The target is a RelE/ParE family toxin from a type II toxin-antitoxin system of Lachnospiraceae. Its binding site is a mostly helical surface where aromatic side chains lie among acidic ones.

Target sequence: MNYKIVYSPVAVADMGQAWDEIYEASVDFDIADNYIADLRAKLKTVSKCPKTGERLYYEGIFTGIYYVSHKKYSAFYRIRDGRIEVGRVLYNRSEHISIVIKSMDEE

The starting binder is a 115-residue nanobody (VHH): QVQLVESGGALVQPGGSLRLSCAASGFTVSEAHSRWYRQAPGKEREWVAGMSPSGKYTSYEDSVKGRFTISRDDARNTVYLQMNSLKPEDTAVYYCNVYYGGSYWGQGTQVTVSS

Here is the predicted structure of the unmutated complex.
């Protein structure tokens, strides 16, 4: 049974920013659309078994945050009450780990 | 239930203006790539204009550049097409389209440009 995928308002804004960045690099609406669609498809796949996603560690400790990646972007989520709750979608950078943890810490 | 309802199509004279509206429900328009298409009798549906989900980027088919403007009112969850300097070749059924986990279409609104 698939877990429901829920996007926070911040994650929706992040996806719009990602779309813009991909468009700026490609100058092609279809490339940007397909890139975001492929990331959403990876979330859909992992929603069948959400604990198979990559696990986000900080200082060697599992944060309770999972993620999937497509090329240069990652979608970060928590598993709650039969849902995967996508909290952030960010370009793959090491400095974003603390941003993800801080922004998704409100539980 | 994603739903798109176009309105504003009319009969106008060459050189006139119209604003088409596409009222959306079942999603927020800022989450989707919004597009306008048109289909003239006996022809294939063709892309006219597009707007990125953030609204930052717009693009237009060459024959409508400078005459048509895509815009959006997020508070009303509505996409617009402002059409100026209308020509007889702009006569078509105009369709609103969004890409939001799939492609969704409205029913279309008729624009007729004739003297």

Residues are numbered sequentially along each chain, not by an antibody scheme. All structures and changes in binding described here are computed predictions, not experimental observations.

In the starting design, the binder's CDR2 meets target W19, D20, Y23 and E24 through S52, P53, S54, K56 and Y57. In CDR1, E31 rests on target V12 and H33 on target F29 and D33, while Y99 of CDR3 also reaches D33. Each mutant is made from the best design so far, and every mutation is in the binder.

P53→R, in CDR2, is predicted to impair binding severely. The proline lies against target W19, whereas the arginine mutant cannot be placed on the target reliably. A long, charged side chain is probably a poor substitute for a compact ring beside this tryptophan, and P53 stays.

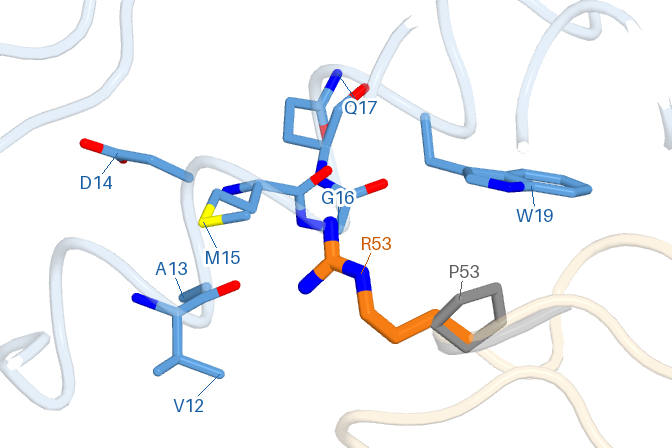
P53→R overlaid on the earlier design's pose near target G16, Q17 and W19, with the old side chain in gray, the new one in orange and target residues in blue. Throughout, dashed lines are the polar contacts of just the one model drawn; the discussion ignores those that don't recur across predictions.

The CDR2 mutation G50→R is predicted to boost binding. Glycine makes no consistent contact, but arginine reaches target F29 and forms a salt bridge with target D30. Its hydrocarbon stem and positive tip plausibly suit an aromatic ring next to an acid. R50 is carried forward.

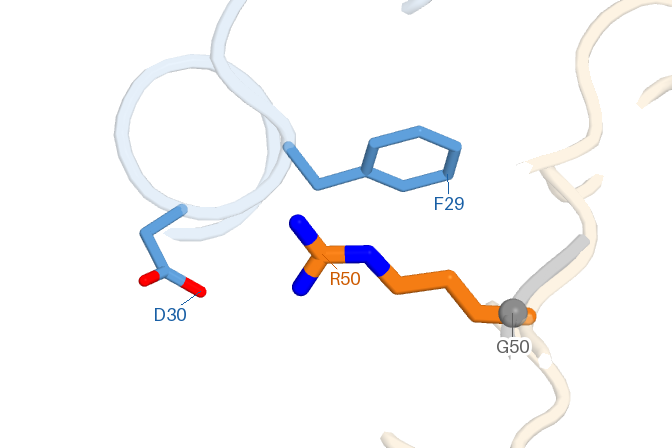
G50→R with target F29 and D30.

A mutant combining S30→K and H33→F in CDR1 ranks far worse. Position 30 has no lasting contact with either side chain. H33 lies against target F29 and D33 and hydrogen-bonds to the aspartate, which phenylalanine cannot do. The new ring instead meets target W19 in a shifted pose that brings binder P53 against target G16. The lost hydrogen bond is a likely cause, but the mutations are not tested separately, and both are dropped.

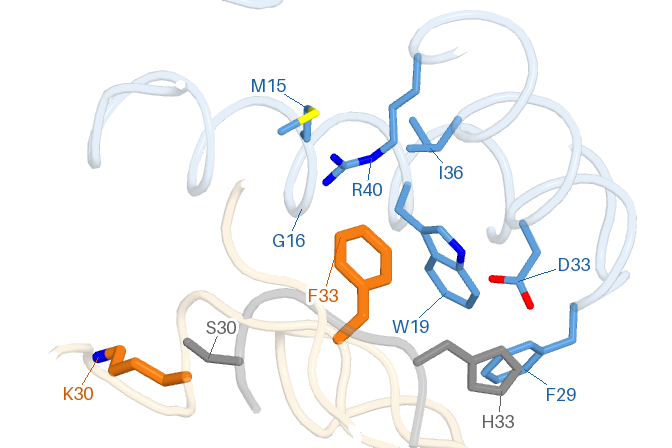
S30→K and H33→F, with target residues including W19, F29 and D33.

With S52→G in CDR2, the nanobody is expected to be a weaker binder. Serine sits against target W19, while glycine only grazes W19 and F29, and binder H33 loses its contact with F29 as well. The small side chain seems to fill useful space, so it is retained.

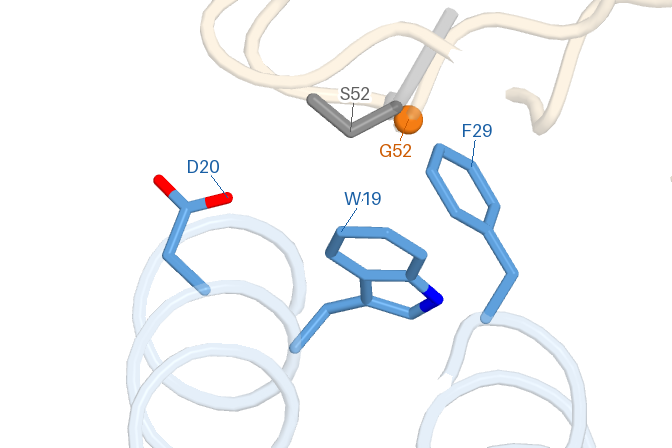
S52→G beside target W19, D20 and F29.

Reversing a CDR2 charge with K56→E is predicted to be strongly deleterious. The lysine forms a salt bridge with target E24, and the mutant yields no dependable model of the complex. Repulsion between the new glutamate and target D20 and E24 is a reasonable explanation. K56 remains.

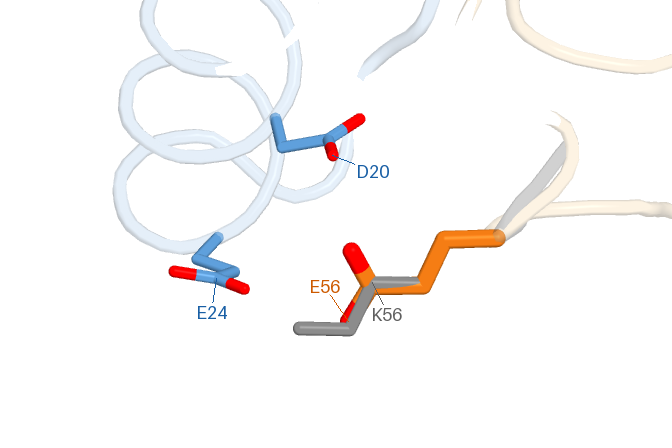
K56→E superimposed on the earlier design's pose, with target D20 and E24.

S52→T is predicted to diminish binding sharply. Threonine adds only a methyl group to the serine that touches target W19, yet the binding arrangement becomes uncertain. The space may be too tight for a branched side chain, and the mutation is discarded.

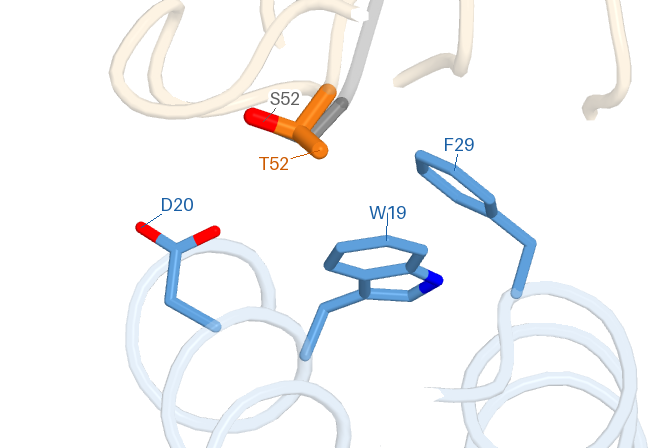
S52→T near target W19, D20 and F29.

The R35→D mutant, altered at the end of CDR1, ranks far worse and is set aside. Arginine only brushes target D33, but with aspartate the nanobody has no well-defined position on the target. So slight a contact does not explain the loss, although placing a negative charge near D33 may contribute.

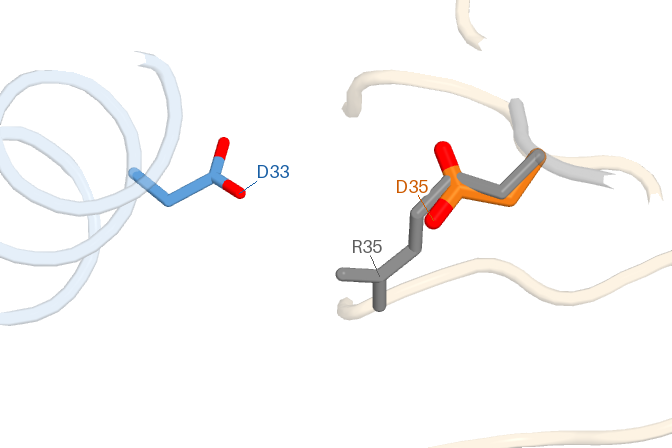
R35→D and target D33.

S52→L is expected to give a much weaker binder. Serine's contact with target W19 gives way to a complex that cannot be modelled with confidence. Since glycine, threonine and leucine all fall short, the position appears to need a side chain of about serine's size, and S52 is kept.

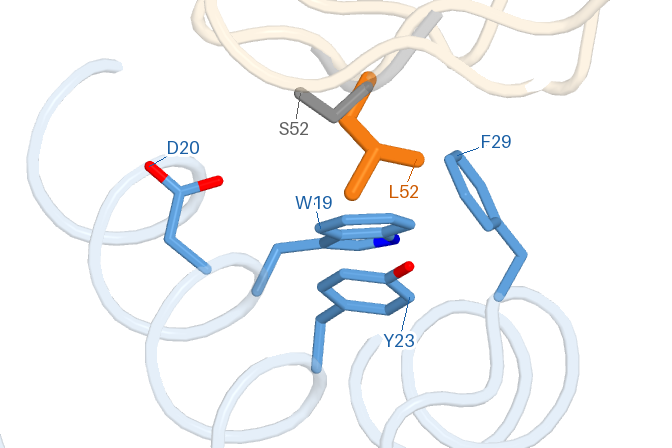
S52→L laid onto the earlier design's pose, among target W19, D20, Y23 and F29.

R50→F is predicted to be highly deleterious. Arginine engages both F29 and D30 of the target, whereas the phenylalanine mutant finds no convincing placement. An aromatic ring could in principle meet F29, but it lacks the charge and flexibility that may make arginine fit here. R50 stays.

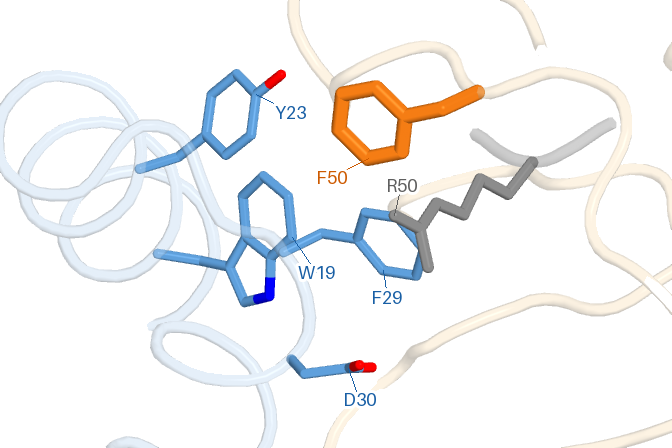
R50→F with target W19, Y23, F29 and D30.

In CDR3, Y99→W is predicted to impair binding. Tyrosine rests on target D33, but the bulkier tryptophan keeps no stable contact, perhaps because it fits that polar surface less well. A new salt bridge between binder R35 and target D33 apparently does not compensate, and the mutation is not adopted.

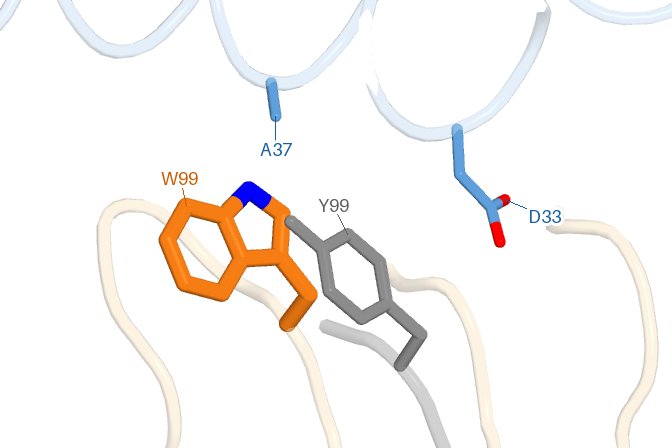
Y99→W near target D33 and A37.

The CDR2 mutant Y57→F ranks worse and is not retained. Phenylalanine preserves the contacts with target D20, Y23 and E24 but gives up the hydrogen bond to E24. This suggests that an aromatic ring lying against these acids benefits from a hydroxyl group.

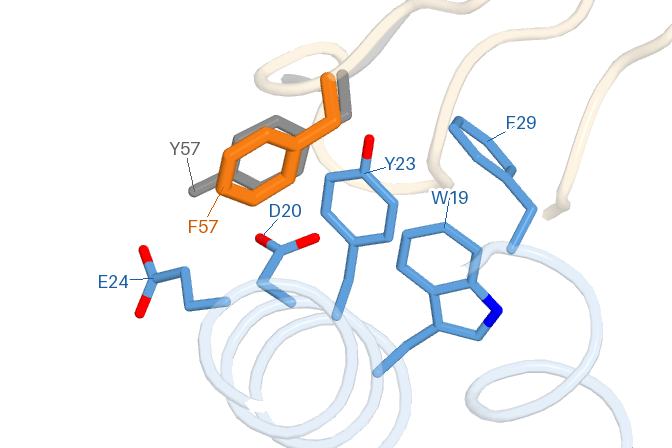
Y57→F among target residues including D20, Y23 and E24.

Y99→R is predicted to improve binding. Arginine keeps the contact with target D33 and adds a hydrogen bond to target N34. Elsewhere, binder Y100 comes to rest on target R40, while binder S59 draws away from target F29. A flexible, positive hydrogen-bond donor probably matches this polar, acidic patch better than either aromatic residue. R99 joins R50 in the best design so far.

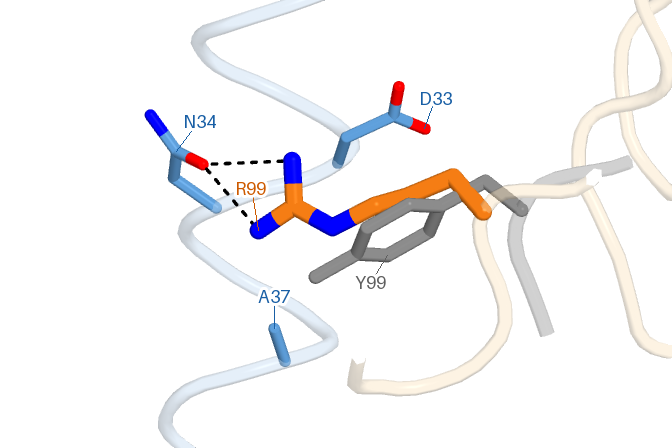
Y99→R with target D33, N34 and A37.

Together, the CDR2 mutations Y57→M and S59→W are predicted to be beneficial. Methionine retains target D20 and Y23 and trades the tyrosine's contact and hydrogen bond with E24 for contact with W19. Where S59 merely skims target F29, tryptophan lies against W19, Y23 and F29 and hydrogen-bonds to Y23. Binder E31 also gains a salt bridge with target R40, H33 reaches target W19 and S54 meets target G16, while K56 loses its salt bridge with target E24. Fuller coverage of the aromatic cluster may outweigh the lost E24 interactions, though neither mutation can be credited alone. Both are carried forward.

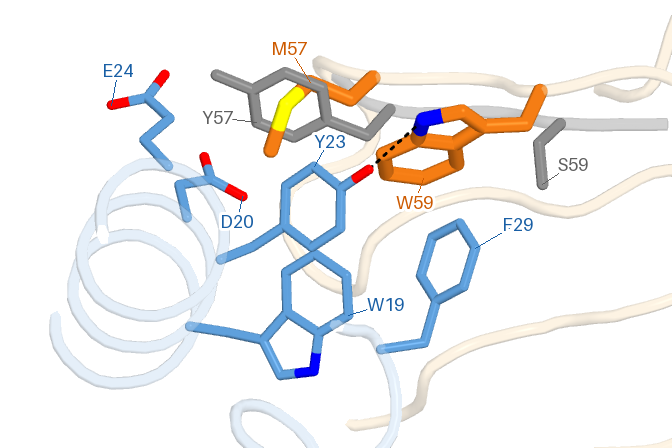
Y57→M and S59→W with target W19, D20, Y23, E24 and F29.

Y100→D, in CDR3, is predicted to diminish binding greatly. Tyrosine's packing against target R40 is replaced by a salt bridge to the same residue, and binder R99 gains one with target D30. The new ion pairs do not account for the decline. Possibly the broad ring is worth more than a charge that is costly to strip of water. Y100 is kept.

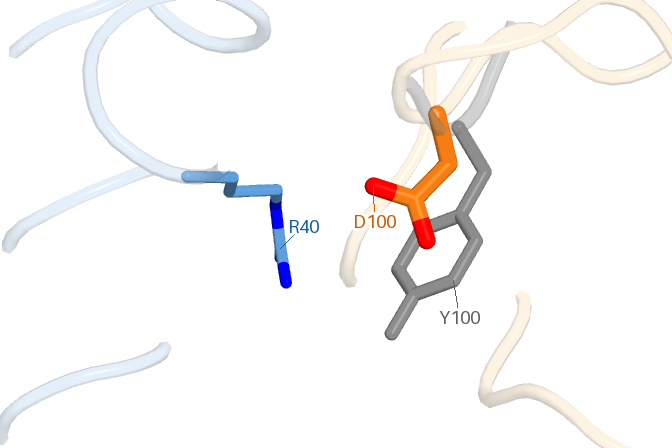
Y100→D beside target R40.

The P53→V mutant is expected to be a far weaker binder. Proline contacts target W19, and although valine is also small and nonpolar, no trustworthy pose emerges with it. Taken with the arginine result, this suggests that proline's ring shape or its restraint of the loop matters, and P53 remains.

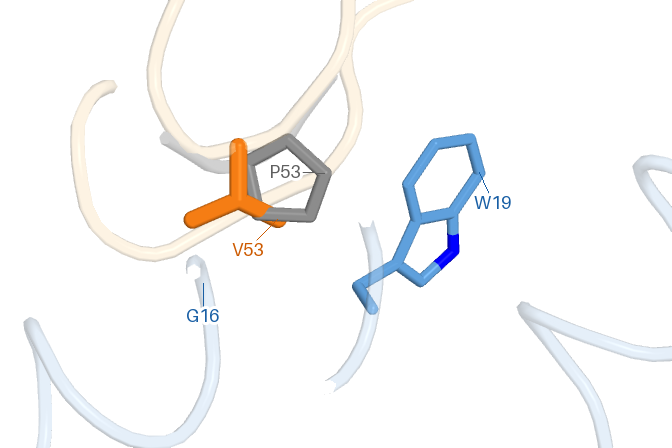
P53→V near target G16 and W19.

G101→R, in CDR3, ranks far worse and is dropped. Glycine lightly touches target A37, and arginine finds no consistent partner. The contacts leave the size of the effect unexplained, though the loop may depend on glycine's small size or backbone freedom.

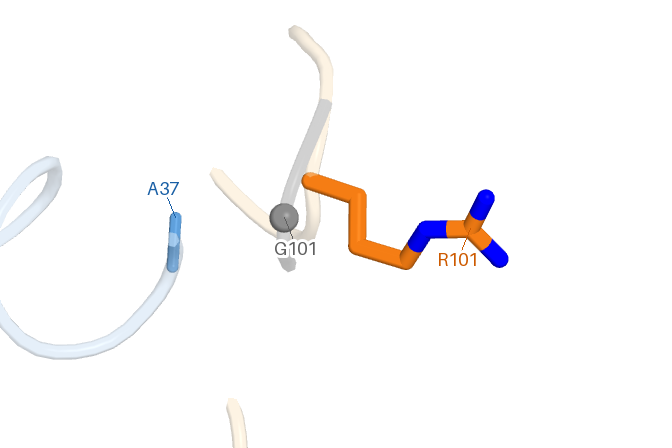
G101→R and target A37.

The best design overall carries G50→R, Y57→M, S59→W and Y99→R. It ranks far better than the starting nanobody, and its interface is predicted with confidence.

Its sequence is: QVQLVESGGALVQPGGSLRLSCAASGFTVSEAHSRWYRQAPGKEREWVARMSPSGKMTWYEDSVKGRFTISRDDARNTVYLQMNSLKPEDTAVYYCNVRYGGSYWGQGTQVTVSS

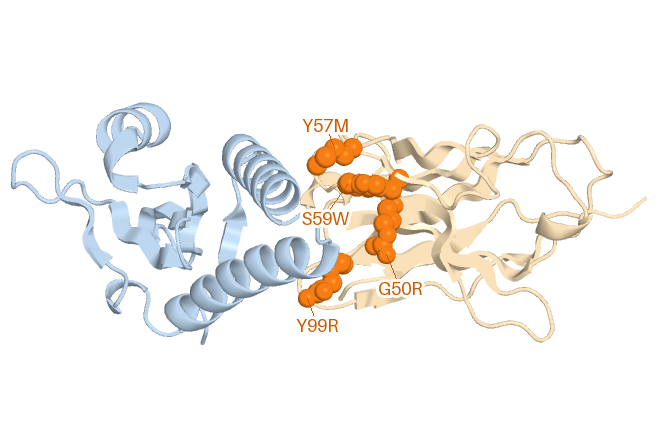
The whole final complex, with the target in pale blue, the binder in pale orange and the side chains that differ from the start as orange spheres.

Against this target, the predictions favor a binder that covers the aromatic cluster of W19, Y23 and F29 and offers polar partners to the residues around it. In the binder, M57 and W59, favored as a pair, supply broad nonpolar contact, while a small serine at 52 and a rigid proline at 53 fit against target W19. Arginine is preferred at 50, where it lies on target F29, although its salt bridge with D30 is absent from the final model. It is also preferred at 99, beside target D33 and N34. Hydrogen bonds run from binder H33, S54 and K56 to target D33, D20 and Q17, respectively, and target R40 is met by the charge of binder E31 and the ring of Y100.

The predictions disfavor acids at binder positions 35, 56 and 100, even when a salt bridge results. They also argue against resizing S52, replacing P53, or introducing phenylalanine at 50, tryptophan at 99 or arginine at 101. Added bulk or positive charge is expected to help only where the loop can accommodate it and a complementary target side chain lies within reach.